Target, a phage head-tail adapter protein: MSSARIKIYKYQYGKVDGRRVEAEPILYHECWCEIGSLYGKELYKAIEIRLEDTIVFDKIRYCKKVKEIAAHLKDYFVEYEDEKYNIFARDFRQNDKQYVQLKANRVT

Starting binder, a nanobody (VHH): QVQLVESGGGMVQPGGSLRLSCAASGFTVSGDPMSWVRRAPGKGPEWVSTIGSFRGRTSYADSVKGRFTISRDNAKNTLYLQMNSLKPEDTALYYCARANPRFRLTKRIHWGQGTQVTVSS

Predicted complex (target, then binder):
Amino acid sequence: MSSARIKIYKYQYGKVDGRRVEAEPILYHECWCEIGSLYGKELYKAIEIRLEDTIVFDKIRYCKKVKEIAAHLKDYFVEYEDEKYNIFARDFRQNDKQYVQLKANRVT
Amino acid sequence: QVQLVESGGGMVQPGGSLRLSCAASGFTVSGDPMSWVRRAPGKGPEWVSTIGSFRGRTSYADSVKGRFTISRDNAKNTLYLQMNSLKPEDTALYYCARANPRFRLTKRIHWGQGTQVTVSS
């Protein structure tokens, strides 16, 4: 119901002593969405695997960059209200390829 | 165990200043959004300010904007609220909180015990 503005960053990595280390991420996409919540069986499944503070970013306009994000969820995270969310699922509501839904949980 | 301990409250005249501190243990203050919330006599909780966990962006209630500043010192694992130009309506018990109250039910938030701020002539 209420529109929200989100920023989607791409994870960057460097190496320290041969180990992969997170580096400053790059802002990849910025868009409008609607904020929602998990419910029902999805919520129960998320709780079972300890995905806390789940959120749904709904009605994200499908475009070239969003297609890339949807294909490589682990490479991106969402910033909303200065909080970081990892994306664990995506969905097309009712076969509507104009919009995508991203399901995420807050990084702690 | 997660623990939040507020301090720095007291009695002050209108126009005065105070700095509240919130010492945290059991987690890192930079890893979570941190907030100040206050409860005035006879009223429910009122959100005051939040500092975010991603870039440290700050936000304030309209009633305190321009007068209060939230900050944190990651080395000391401590959250601060600098309160300037205090008014009698700022009189309240001030709590720090581990969370952004916008997203969570208050019962799921870790709270401190609070520090009293009293602004009177």

The site on the target combined an acidic turn (Glu79 to Glu83) with aromatic Tyr9 and Phe77, aliphatic Ile35 and Ile55, and Arg106 and Thr108 near the C terminus. Residues are numbered sequentially along each chain, not by an antibody scheme. All structures and binding effects described here were predicted by computation, and none was measured. Each step mutated the best design so far, called the template.

In step 1, Leu105Gly and Thr106Asn in CDR3 made the modelled interaction much weaker. Neither original residue had a stable target contact, and the variant could not be placed reliably, so contacts did not explain the loss. Glycine may have made the loop too flexible.

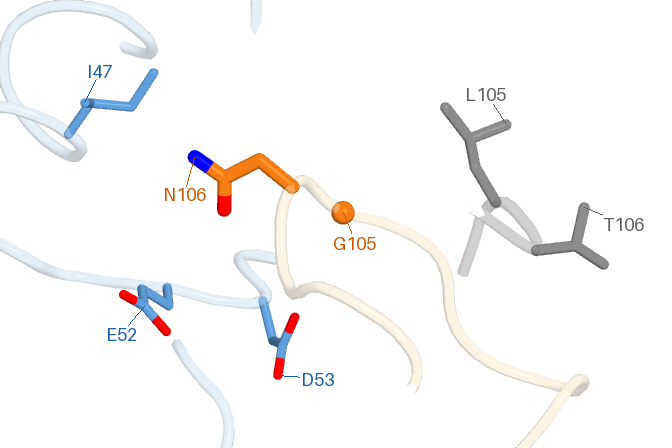
Leu105Gly and Thr106Asn overlaid on the template pose near target Ile47, Glu52 and Asp53, with old side chains gray, new ones orange and target residues blue. In every panel, a dashed line is a polar contact in that particular model; the text counts only contacts that most of the models share.

Step 2 combined Pro33Gln, Arg104Lys and Arg108Tyr, and computed binding went down. Binder Pro33 had rested against target Glu83, and binder Arg104 had formed a salt bridge with target Asp53, while position 108 had no lasting contact. Lysine kept the positive charge, but the variant's pose was uncertain and no single cause could be assigned.

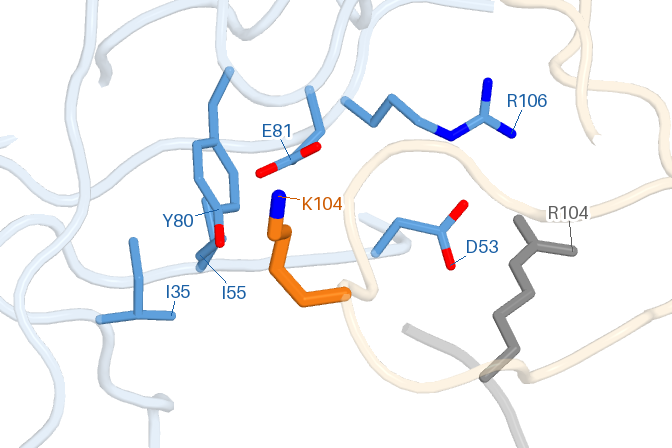
Arg104Lys overlaid on the template pose, with target Ile35, Asp53, Ile55 and Arg106.

Phe54Leu with Arg102Tyr, step 3, came out far behind in the prediction. In CDR2, Phe54 had lain against target Tyr9, Phe77, Glu79 and Asp82 to Lys84, and in CDR3, Arg102 had paired with target Glu81. No dependable pose emerged; losing the broad ring, the charge pair or both could have been responsible.

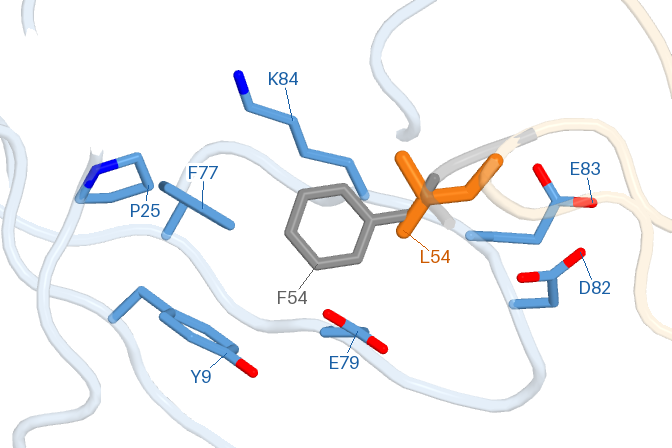
Phe54Leu among target Tyr9, Phe77, Glu79 and Lys84.

Step 4 introduced Ala99Gly, Thr106Asn and Lys107Arg, and the modelled interaction got stronger. None of these CDR3 positions had engaged the target consistently, and Gly99 still did not. Binder Asn106 now touched target Leu43 and hydrogen-bonded to target Thr54. Binder Arg107 lay against target Glu52 and formed a salt bridge with target Asp53, despite the like charge of target Arg106 nearby. Elsewhere, binder Leu105 reached target Ile55, while binder Arg57 lost its salt bridge to target Glu79. The wider CDR3 footprint probably outweighed that loss, and all three mutations entered the template.

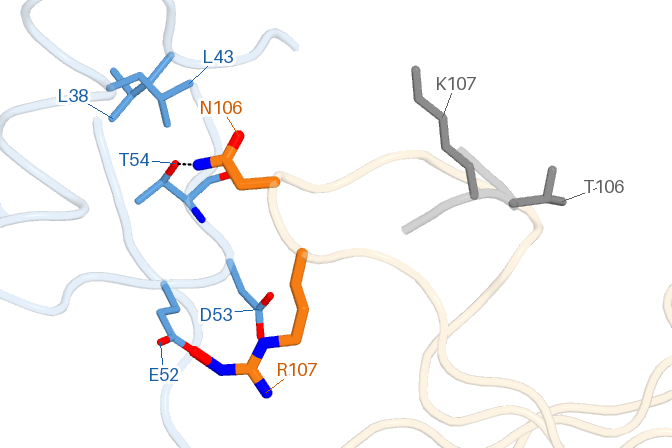
Thr106Asn and Lys107Arg near target Leu43, Glu52, Asp53 and Thr54, with the old binder overlaid on the new pose.

With Phe54Glu, Arg102Asp and Phe103His in step 5, computed binding fell sharply. Binder Phe54 had covered the acidic turn, where target Glu81 met binder Phe103 and, marginally, binder Arg102. The variant had no trustworthy pose, but new carboxylates would plausibly be repelled by this surface.

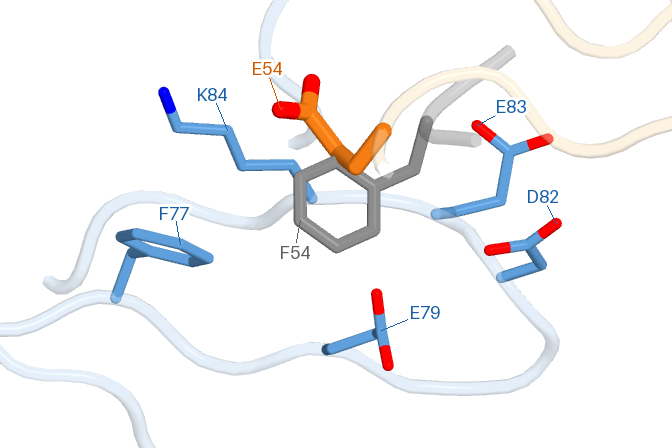
Phe54Glu beside target Phe77, Glu79, Asp82 and Glu83.

Step 6, Gly52Leu with Phe54Ile, left the modelled interaction far weaker. Binder Gly52 had only grazed target Asp82 and Glu83, which the binder's Phe54 also contacted. Leucine may have crowded the turn, and branched isoleucine may have replaced a flat ring poorly, although no reliable pose was available to check either idea.

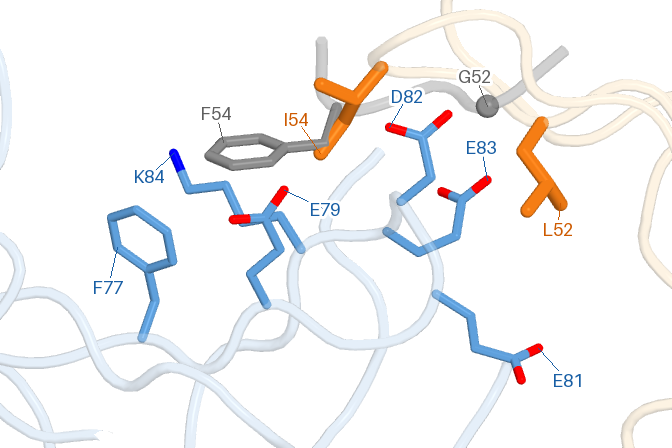
Phe54Ile and Gly52Leu with target Phe77, Asp82 and Glu83.

Pro33Asp, alone in step 7, sent computed binding steeply down. The CDR1 proline had sat against target Glu83 and Arg106, and the variant could not be positioned with confidence. Loss of the rigid ring was a likely cause, perhaps compounded by a negative charge next to target Glu83.

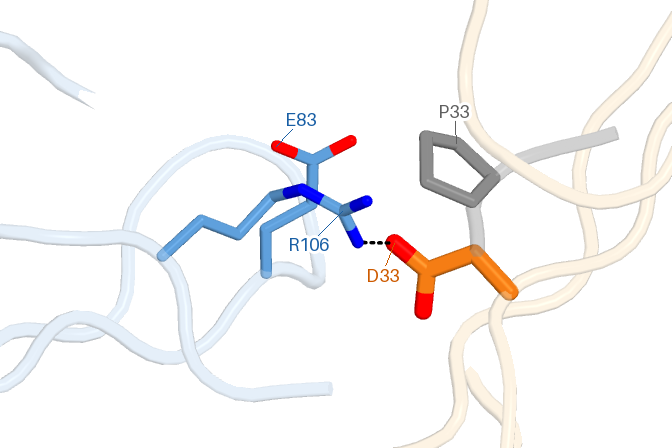
Pro33Asp with target Glu83 and Arg106.

In step 8, Gly31Asn, Gly52Thr and Arg102Lys came out behind in the prediction. Binder Asn31 kept the backbone hydrogen bond to target Arg106 and reached target Thr108, binder Thr52 hydrogen-bonded to target Asp82, and binder Lys102 had no regular partner. Binder Arg55 exchanged target Glu24 for Tyr9 and Glu79, and binder Ser53 lost its main-chain bond to target Asp82. The added contacts apparently did not compensate for the rearrangement of CDR2.

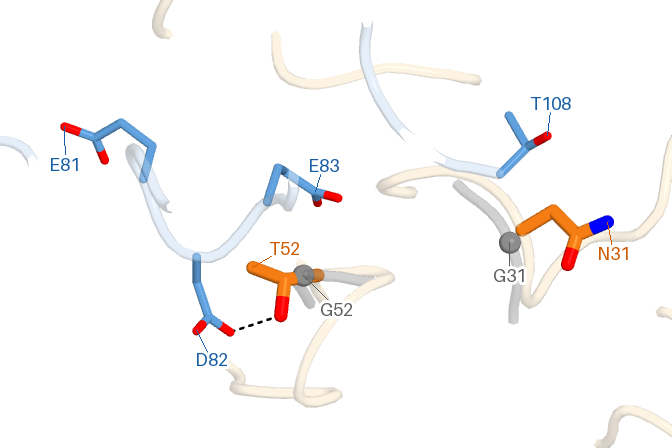
Gly31Asn and Gly52Thr with target Asp82 and Thr108.

Step 9 paired Gly31Tyr with Leu105Gln, and the modelled interaction weakened greatly. Binder Gly31 had bonded through its backbone to target Arg106, and binder Leu105 had leaned on target Ile55. Polar glutamine may have suited that hydrophobic contact poorly, but the variant's placement was unresolved.

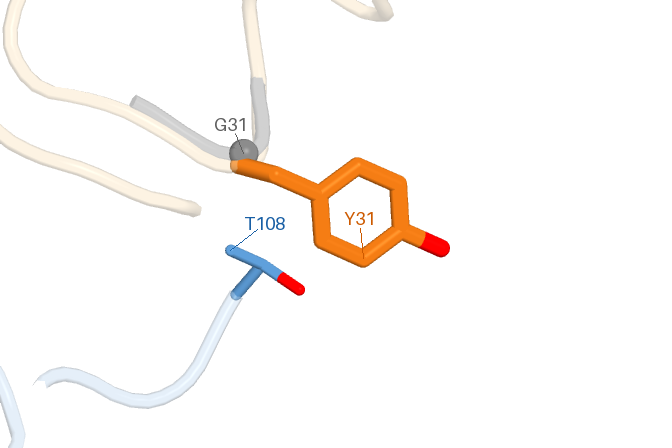
Gly31Tyr overlaid on the template pose near target Thr108.

Gly31Tyr returned with Gly52Ser in step 10, and computed binding was essentially unchanged. The tyrosine kept the backbone bond and added contact with target Thr108, while the serine hydrogen-bonded to the backbone of target Asp82. Binder Ser53 gained a bond to target Arg106, but binder residues 53 to 55 lost their backbone bonds to target Asp82. Gains and losses seemed to cancel, and the template was kept. Tolerance of tyrosine here pointed to Leu105Gln as the likelier problem in step 9.

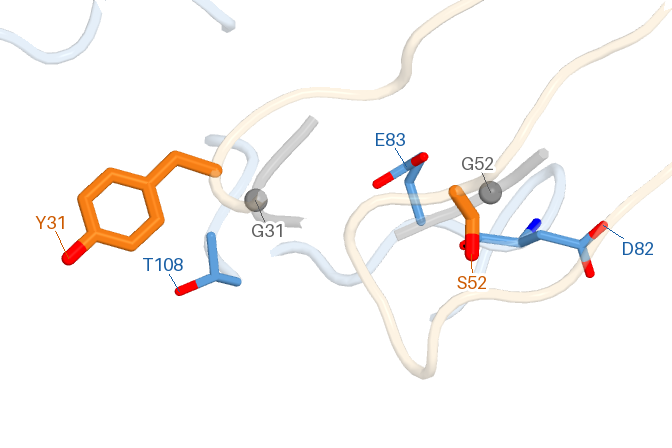
Gly31Tyr and Gly52Ser with target Asp82, Glu83 and Thr108.

Pro33Ser, Gly56Thr and Arg107Tyr put step 11 far behind in the prediction. They removed the proline beside target Glu83, added bulk at a glycine whose backbone bonded to target Asp82, and took away the charge paired with target Asp53. With no credible pose, any of these remained a possible cause.

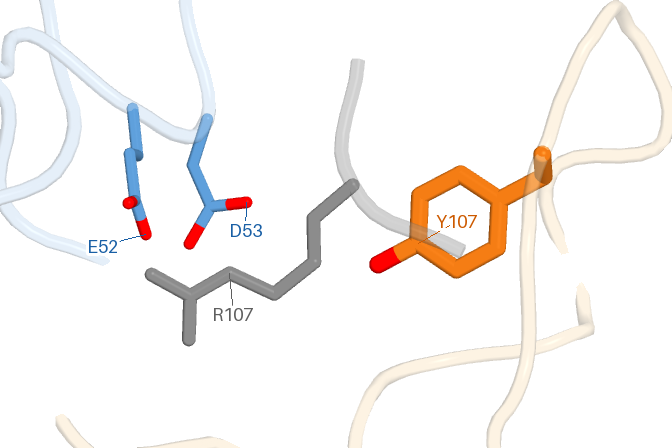
Arg107Tyr overlaid on the template pose near target Glu52 and Asp53.

Step 12 placed Gly31Thr and Asp32Trp in CDR1, and computed binding went up. Binder Asp32 had formed a salt bridge with target Arg106; tryptophan instead lay against that arginine and target Thr108, a surface that may suit a broad indole ring. The threonine kept the backbone bond and also touched target Thr108. Binder Arg57 regained its salt bridge to target Glu79, while CDR3 lost a hydrogen bond to target Thr54 and packing against target Asp53. Both mutations were carried forward.

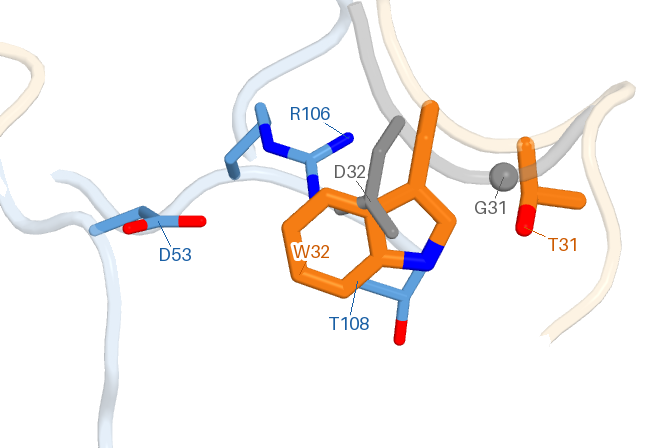
Gly31Thr and Asp32Trp with target Asp53, Arg106 and Thr108.

After Phe54Tyr, Gly56Ala and Arg107Leu in step 13, the modelled interaction was much weaker. The pose shifted: the tyrosine lacked phenylalanine's contacts with target Tyr9 and Asp82, and binder residues 53 to 56 lost their backbone bonds to that aspartate. The leucine found no partner where arginine had brushed target Ser37, and binder Trp32 left target Thr108. New CDR2 bonds to target Glu79 and Glu83 appeared insufficient, suggesting that the original fit had little room for an extra hydroxyl or methyl group.

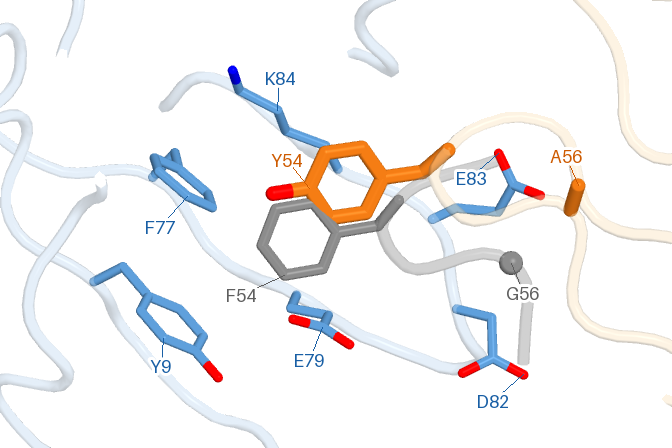
Phe54Tyr and Gly56Ala with target Tyr9, Phe77 and Asp82.

Trp32Ser, Phe54Ser and Arg57Lys, step 14, lowered computed binding by a wide margin. The serines removed the rings that had covered target Arg106 and Phe77, and lysine replaced an arginine that had engaged target Glu79 and Asp82. The pose was indeterminate, but lost aromatic packing was a reasonable explanation.

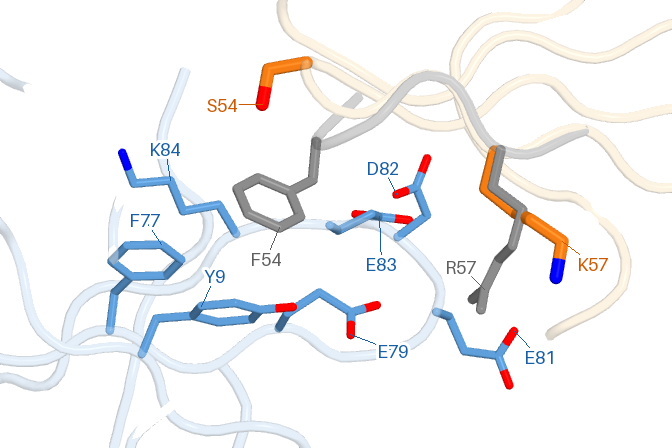
Phe54Ser and Arg57Lys overlaid on the template pose, with target Tyr9, Phe77, Glu79 and Asp82.

Step 15, the single reversion Thr31Gly, came out ahead in the prediction and became the template. Glycine gave up contact with target Thr108 but kept the backbone bond to target Arg106. Binder Leu105 gained contact with target Gly36, and binder Arg107 with target Asp53, so CDR3 may have seated better; the local contacts did not explain the gain. Because this design differed from the step 4 template only by Asp32Trp, it also showed that the tryptophan improved predicted binding without the threonine.

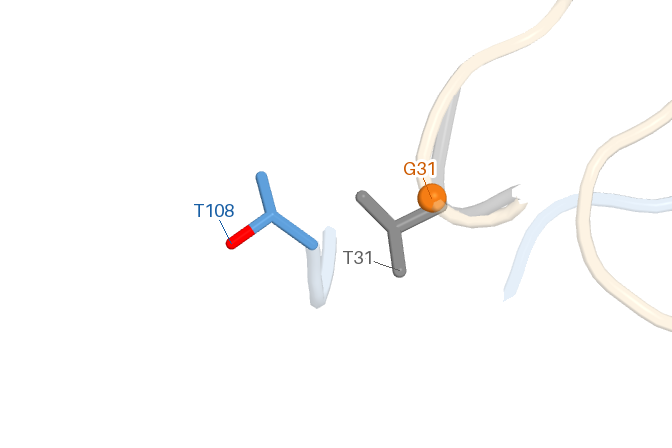
Thr31Gly beside target Thr108.

In step 16, Phe54Leu, Phe103Tyr and Arg104Tyr weakened the modelled interaction severely. The leucine kept the backbone bond to target Asp82 but no longer reached target Tyr9, Phe77 or Lys84. Binder Tyr103 retained target Glu81 but lost target Ile55 and Tyr80. Binder Tyr104 merely skimmed target Ser37, whereas arginine had hydrogen-bonded to target Ser2 and touched target Ile35. Binder Leu105 also withdrew from target Ile35 and Gly36, so thinner packing in both loops was the probable cause.

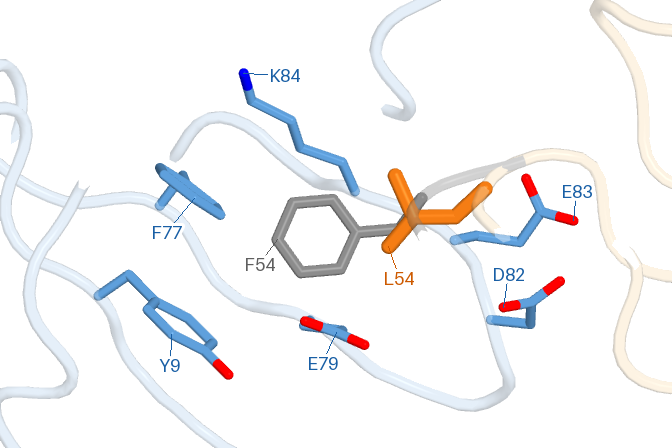
Phe54Leu with target Tyr9, Phe77, Asp82 and Lys84.

The best design overall was that of step 15, carrying Asp32Trp, Ala99Gly, Thr106Asn and Lys107Arg. It stood far ahead of the start in the prediction, with a confidently modelled interface.

Final binder: QVQLVESGGGMVQPGGSLRLSCAASGFTVSGWPMSWVRRAPGKGPEWVSTIGSFRGRTSYADSVKGRFTISRDNAKNTLYLQMNSLKPEDTALYYCARGNPRFRLNRRIHWGQGTQVTVSS

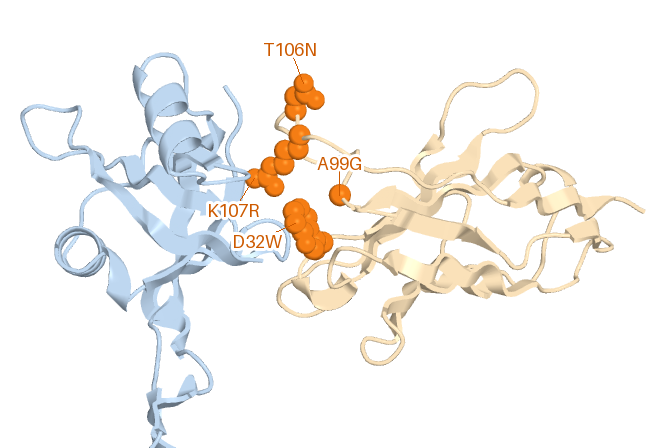
The final complex, with the target pale blue, the binder pale orange and side chains that differ from the start as orange spheres.

Against this target, the predictions favored a CDR2 whose backbone, from Ser53 to Arg57, hydrogen-bonded to target Asp82. Binder Phe54 spanned the adjoining aromatic patch, and binder Arg55 and Arg57 paired with target Glu24 and Glu79. In CDR1 they favored glycine at 31, tryptophan at 32 against target Arg106 and Thr108, and proline at 33 against target Glu83. In CDR3 they favored hydrophobic Phe103 and Leu105 around target Ile55, an arginine at 104 reaching target Ser2, and another at 107 engaging target Asp53, Glu83 and Tyr85. They disfavored acidic residues facing the acidic turn, added bulk at binder position 56, and every tested replacement of binder Pro33, Phe54 or Leu105, although of these mutations only Pro33Asp was examined alone.